Researcher: The target is tRNA-specific adenosine deaminase from a Magnetococcales bacterium.

Target sequence: MLKVETAMATAIEEAKKAFAAGEVPIGAALFHKKSGRLIAVGHNKTKALNDPTWHAEMEVIKKACQSLETTYLNDYVLFTTVEPCAMCATACAHAKVGEIYFGAYDVKSGGTINGARIFNQQTCHHKPEVYGGIMEGICQGLIRDFFKEKRGVGAVPS

Starting minibinder: ESLRERFARRLFALQRAQNRAMREYGSDPGDRLADEFYRALERLFRRFNRALERPEELSEEDYERLFELLREAAEELKRRFGVEVEE

Modelled complex:
Amino acid sequence: MLKVETAMATAIEEAKKAFAAGEVPIGAALFHKKSGRLIAVGHNKTKALNDPTWHAEMEVIKKACQSLETTYLNDYVLFTTVEPCAMCATACAHAKVGEIYFGAYDVKSGGTINGARIFNQQTCHHKPEVYGGIMEGICQGLIRDFFKEKRGVGAVPS
Amino acid sequence: ESLRERFARRLFALQRAQNRAMREYGSDPGDRLADEFYRALERLFRRFNRALERPEELSEEDYERLFELLREAAEELKRRFGVEVEE
Repeated sequence: MLKVETAMATAIEEAKKAFAAGEVPIGAALFHKKSGRLIAVGHNKTKALNDPTWHAEMEVIKKACQSLETTYLNDYVLFTTVEPCAMCATACAHAKVGEIYFGAYDVKSGGTINGARIFNQQTCHHKPEVYGGIMEGICQGLIRDFFKEKRGVGAVPS
Repeated sequence: ESLRERFARRLFALQRAQNRAMREYGSDPGDRLADEFYRALERLFRRFNRALERPEELSEEDYERLFELLREAAEELKRRFGVEVEE
């Protein structure tokens, strides 16, 4: 049985790797829903790879689809430490991700509950179940600490 | 099933019901009353999830209050959109 907190902790460990690498600390993990098997992990690599689209969620979707040799992830659950932006939410819809759990809400740049609310748009044909606020304190803390170290200020722009 | 586990199960059911309401009745920002309610539910979900992070700090009385808030949110969601929350 997939334990929500344990699964988010896996994504948090990826976010910590991003933190250590000087990347915005966002991490993600994909699990098979029924078995709880971990399929892929990823974290933000936009600076390292000079790719503004290399978000944690994008990495996880790409890795999982390649390893499973499929374009659809209906039986899988995505955990990500920050609310997916519009790009990543759209990618989840294209991949037909079954469920999404996220940690920190992103009021300014989110794409699921906030912002564009991609899954509520008429042109979005697959709509995963979305659960926010999972281990939010830890997830938000990583973001806040990252930007505090860079600027000496506690504010988190993401 | 512990109090914590039962509360978490009910909380996720409430979030699923909100997802259904948003899909069925839309989340148009121009519908100011609906949008304000969804945002209030979001704040409540954050509070509930935060409480679940430190379960040893919650008394039985704290859980009773949390269940009452969850029940009130479920009733309001049903009143506004006719969406039932799974038990």

Modeller: The structures and binding effects here, however believable, are computed rather than measured.

Researcher: The first design is F12Y, in the binder's first helix. F12 rests against the target's V4, Y101, Y131 and I134. What happens?

Modeller: Computed binding goes up, and this becomes the baseline. Tyrosine keeps the same neighbours, so its ring probably still suits this largely hydrophobic patch. The contacts don't reveal what the hydroxyl adds.

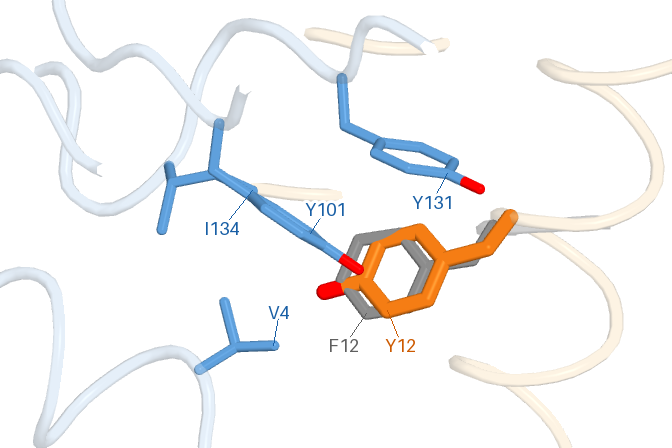
The binder's F12Y beside target V4, Y101, Y131 and I134, with the old side chain gray, the new one orange and target residues blue. Each close-up shows one of several predicted models, with close polar atoms joined by dashes; the discussion ignores those that don't recur across predictions.

Researcher: What about R16I? The binder's R16 lies against target E129 and Y131, hydrogen bonding to the tyrosine.

Modeller: Computed binding drops sharply, with no reliable bound structure, so the baseline stays. Isoleucine is short, branched and nonpolar, and probably cannot replace arginine's reach, hydrogen bond or positive charge near E129.

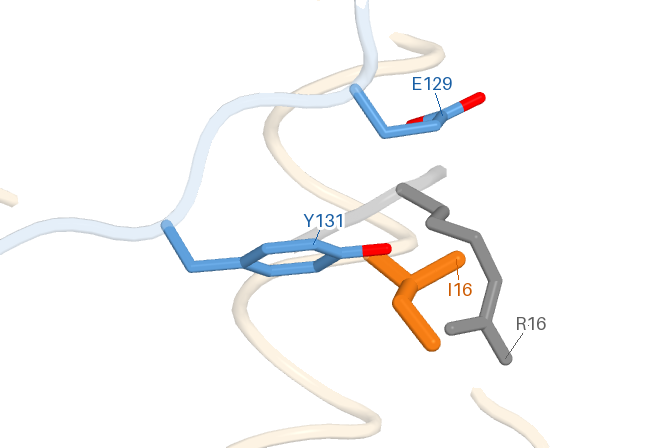
R16I with target E129 and Y131.

Researcher: And R4K, where the binder's arginine forms a salt bridge with target E5?

Modeller: Computed binding holds about level, and we keep R4. Lysine makes the same bridge, suggesting that either positive side chain serves.

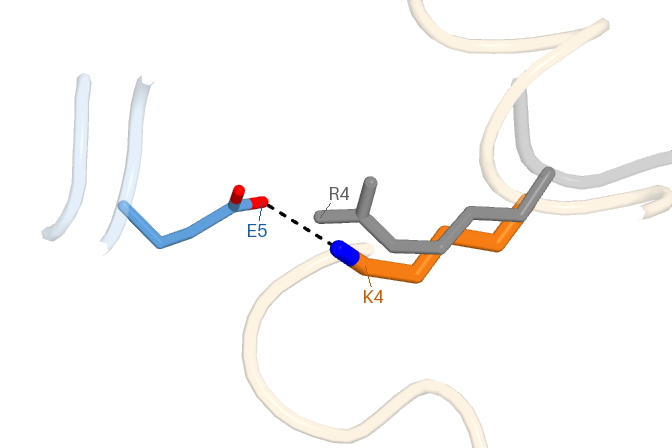
R4K with target E5.

Researcher: Next come N19F and R54E. Binder N19 hydrogen bonds to target E129, while R54, in the second helix, has no lasting target contact.

Modeller: Computed binding goes far down, the placement becomes uncertain, and both are dropped. I suspect N19F, since a bulky ring cannot supply the amide's hydrogen bond, but the charge reversal at 54 may contribute.

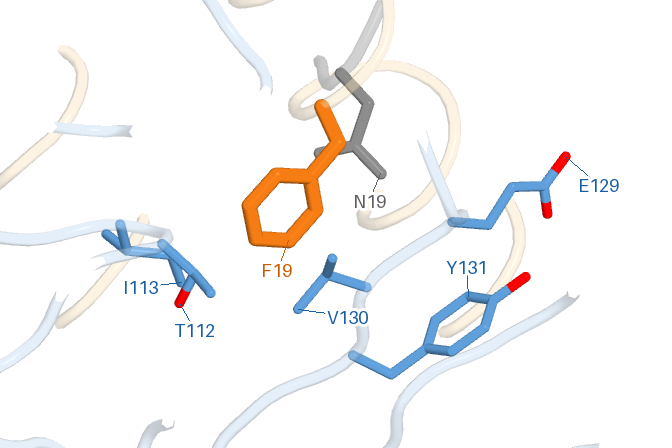
N19F near target E129, V130 and Y131.

Researcher: Take R46D, N49V and E53Q, along the second helix. R46 touches target Y105 and pairs with E136. N49 hydrogen bonds to the target's G132 backbone and touches G133. E53 meets target M135 and hydrogen bonds to the E136 backbone.

Modeller: A large fall in computed binding rules this set out, and no dependable pose emerges. Aspartate could repel E136, valine lacks a hydrogen-bonding side chain, and glutamine removes a charge. Their effects can't be separated.

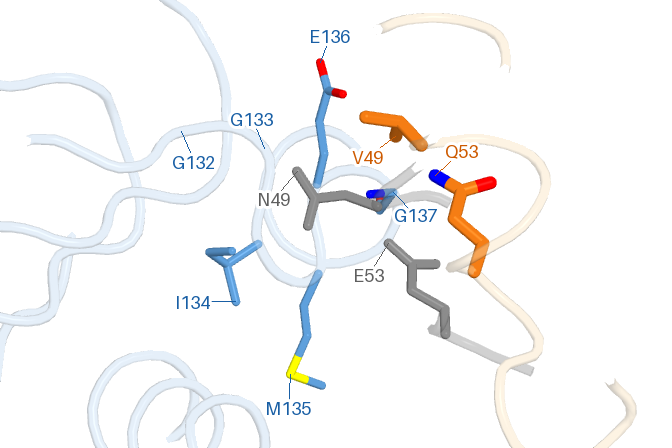
E53Q and N49V laid onto the baseline's pose, near target G132, G133, M135 and E136.

Researcher: How about Q15T, E42Q and N49G? Binder Q15 sits against target Y131, E42 against Y105, and N49 bonds to the G132 backbone.

Modeller: The baseline stands, because computed binding goes down steeply and the binder has no clear placement. Threonine may be too short for Y131, and glycine both removes N49's amide and tends to loosen helices. No single substitution can be blamed.

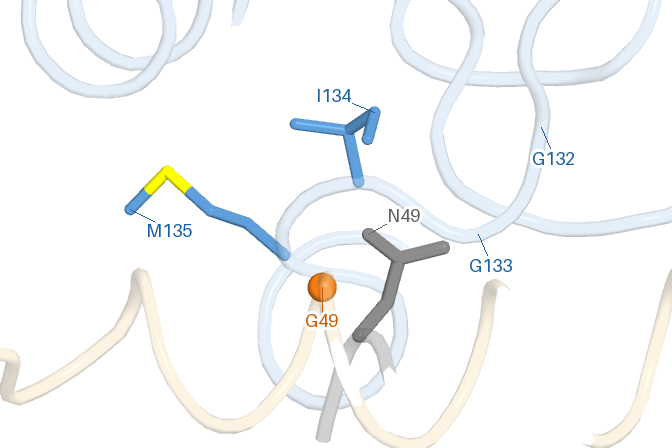
N49G beside target G132 through M135.

Researcher: Suppose we pair R16H with N49S, changing the binder's contacts with target E129 and Y131, and with G132 and G133.

Modeller: Computed binding is much lower, without a trustworthy pose, so neither is kept. Both replacements can hydrogen bond, but both are shorter, and histidine is mostly uncharged. Polarity without the original reach may not suffice, though either could be responsible.

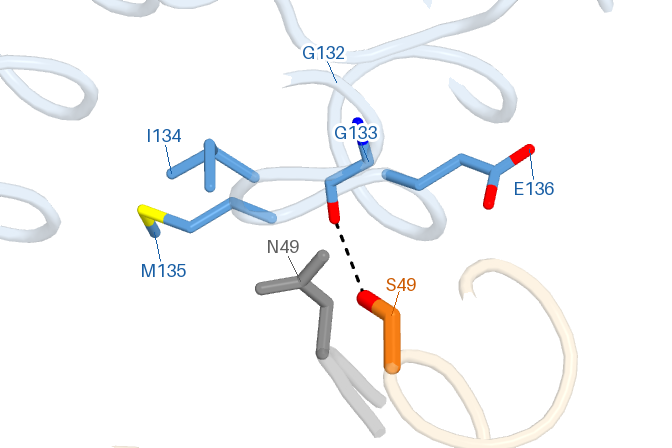
N49S beside target G132 through E136.

Researcher: What does S27G do? This binder loop serine hydrogen bonds to target N120 and, through a backbone interaction, to R117.

Modeller: There is little change in computed binding, and the baseline keeps serine. Glycine makes no lasting contact. Binder M22 gains target I113, while Y12 loses Y101. The serine's bonds appear dispensable, or are offset by the rearrangement.

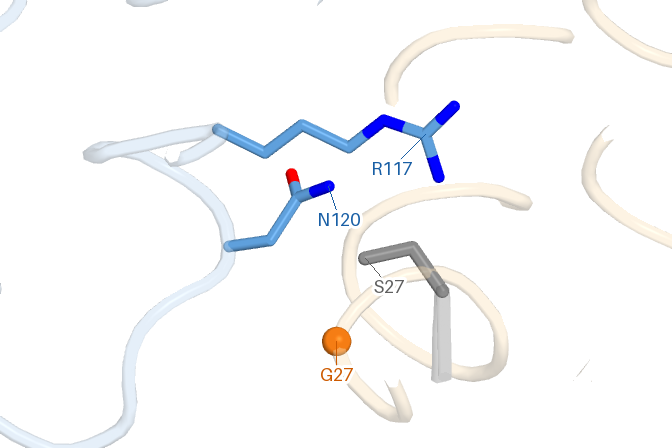
S27G with target R117 and N120.

Researcher: And E42R, reversing the charge of the binder residue against target Y105?

Modeller: Computed binding barely moves, so it isn't adopted. Arginine also leans on Y105, suggesting that the side chain's carbon stretch matters more than its charge.

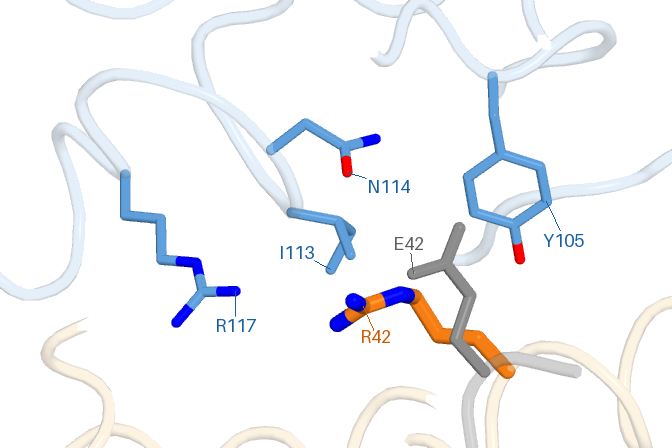
E42R near target Y105, I113, N114 and R117.

Researcher: What of E84D, in the binder's tail, which has no regular contact with the target?

Modeller: It leaves computed binding essentially unchanged, and the baseline too. Aspartate keeps the charge and likewise stays clear of the target.

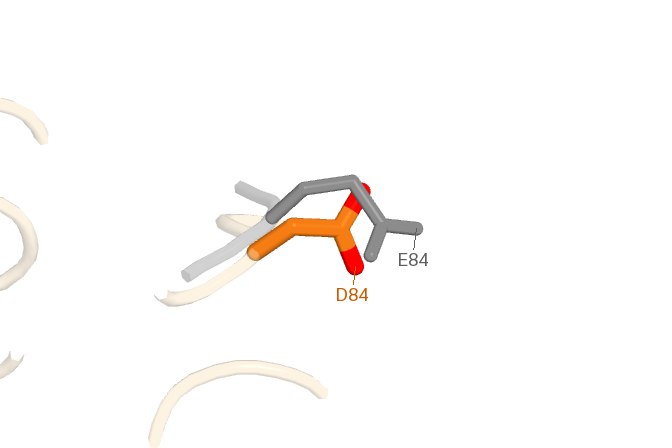
E84D, with no target residue close enough to draw.

Researcher: Consider R16I, E42A, F45M and N49H together. Binder R16 contacts target E129 and Y131, E42 rests on Y105, F45 only grazes that ring, and N49 meets G132 and G133.

Modeller: Computed binding plunges, no convincing complex is predicted, and the set is discarded. R16I did that alone, so we learn little about the other substitutions.

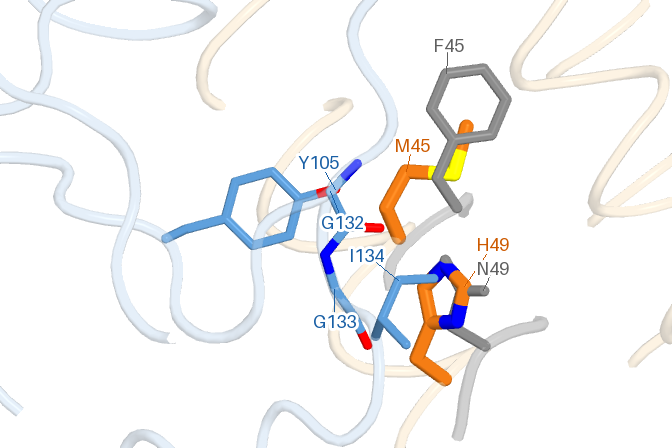
N49H and F45M near target Y105, G132, G133 and I134.

Researcher: Now S27G, L41M, E42I and L77F. Binder S27 bonds to target R117 and N120, and E42 touches Y105. Neither L41 nor L77, in the third helix, consistently reaches the target.

Modeller: Up goes computed binding, and all four enter the baseline. I42 touches target Y105 and I113, and M41 also reaches I113. G27 only brushes R117 and N120, and F77 stays away. Binder P29 gains target A116, and Y38 gains I113 and R117, while N19 loses its E129 bond and M22 loses R117. More hydrophobic cover around I113 is a plausible reason, though only S27G was tried alone, with little effect.

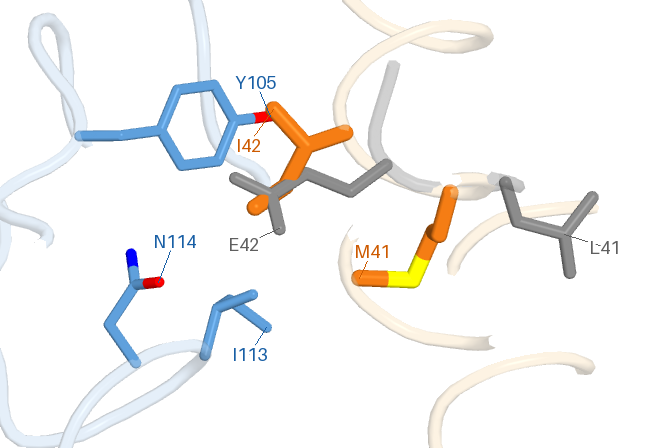
E42I and L41M near target Y105, I113 and N114.

Researcher: Then Q15I, R46H and N49Q? Binder Q15 touches target Y131, R46 touches Y105 and bridges to E136, and N49 now bonds to the backbones of G132 and G133.

Modeller: This design sends computed binding far down and leaves the pose unresolved, so the baseline remains. Histidine probably forfeits the salt bridge, isoleucine changes the shape against Y131, and glutamine may be too long for the backbone bonds. Any of these could matter.

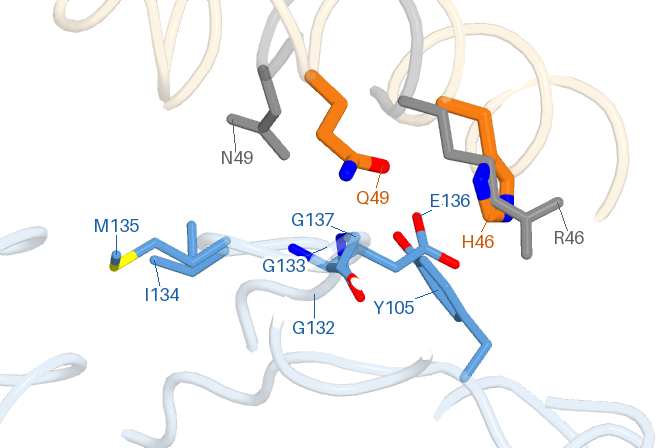
N49Q and R46H near target Y105, G132, G133 and E136.

Researcher: What about R6E with Y38F? Binder R6 has no persistent target contact. Y38 lies against target I113 and R117 and hydrogen bonds to N120.

Modeller: Computed binding rises, and both are carried forward. Neither new residue holds a target contact. Binder N19 regains its E129 bond and M22 touches I113 and R117, while P29 loses A116, M41 loses I113 and N49 loses its G133 bond. Removing the hydroxyl may let the first helix settle differently, but the contacts don't clearly explain the gain, and R6E could contribute.

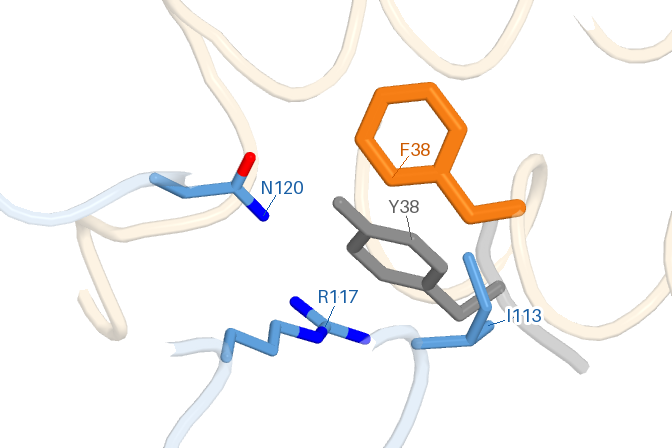
Y38F with target I113, R117 and N120.

Researcher: How do Q15M, N19L and E53G fare? Binder Q15 touches target Y131 and bonds to the G132 backbone. N19 bonds to E129 and the V130 backbone. E53 touches M135 and bonds to the E136 backbone.

Modeller: They take computed binding down heavily, with no credible pose, and none is retained. All remove hydrogen-bonding side chains, possibly leaving target backbone groups without partners, though their individual costs are unknown.

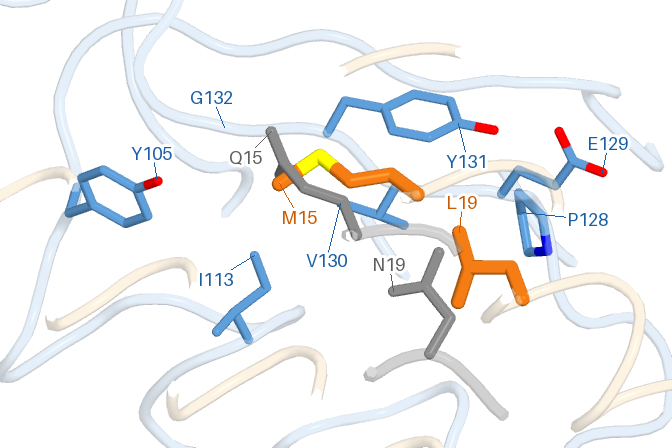
Q15M and N19L near target E129, V130, Y131 and G132.

Researcher: And R4K, E36R and P55A? Binder R4 pairs with target E5, while E36 and P55, in the second helix, have no sustained target contact.

Modeller: Computed binding goes up, making this the baseline. K4 keeps the salt bridge, and R36 and A55 stay off the target. R4K alone made little difference earlier, so altered charge at 36 or a more regular helix at 55 may help. The contacts don't settle it.

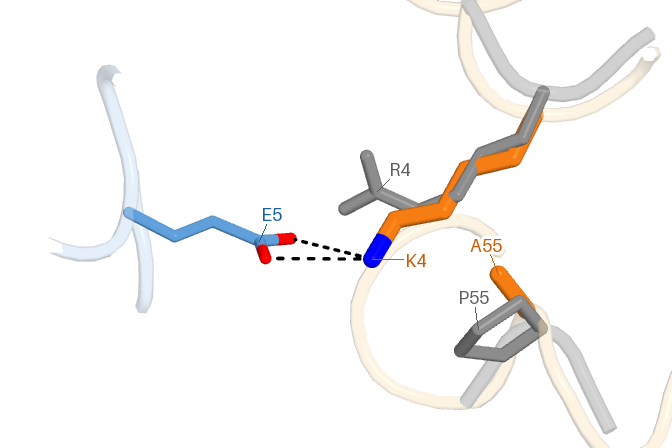
R4K and P55A, with target E5.

Researcher: Which design is best overall?

Modeller: That one, with computed binding far above the start and a confidently predicted interface. It carries R4K, R6E, F12Y, S27G, E36R, Y38F, L41M, E42I, P55A and L77F.

Final sequence: ESLKEEFARRLYALQRAQNRAMREYGGDPGDRLADRFFRAMIRLFRRFNRALERAEELSEEDYERLFELLREAAEEFKRRFGVEVEE

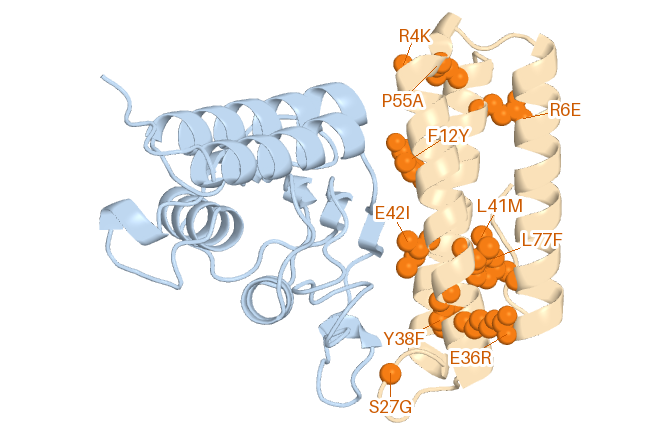
The final complex, with the target pale blue, the binder pale orange and side chains that differ from the start as orange spheres.

Researcher: What does this target want from a binder?

Modeller: The predictions favor polar side chains along the target's stretch from E129 to E136: binder Q15 and N49 at the G132 backbone, R16 at E129 and Y131, N19 at E129 and V130, R46 at E136, and E53 at the E136 backbone. R16 has the most direct support, since the others changed only in combinations. Binder R23 and D35 also form salt bridges with target E129 and R117, but were never varied.

Around these, the predictions favor tyrosine at binder position 12 against target V4, Y131 and I134, and accept lysine or arginine at 4 opposite E5. Binder M22 and I42 provide nonpolar contact with target I113, although 42 also tolerates either charge and 27 needs no side chain. Avoid shortening the central polar residues or making them hydrophobic: every design that altered binder position 15, 16, 19, 46, 49 or 53 has much lower computed binding.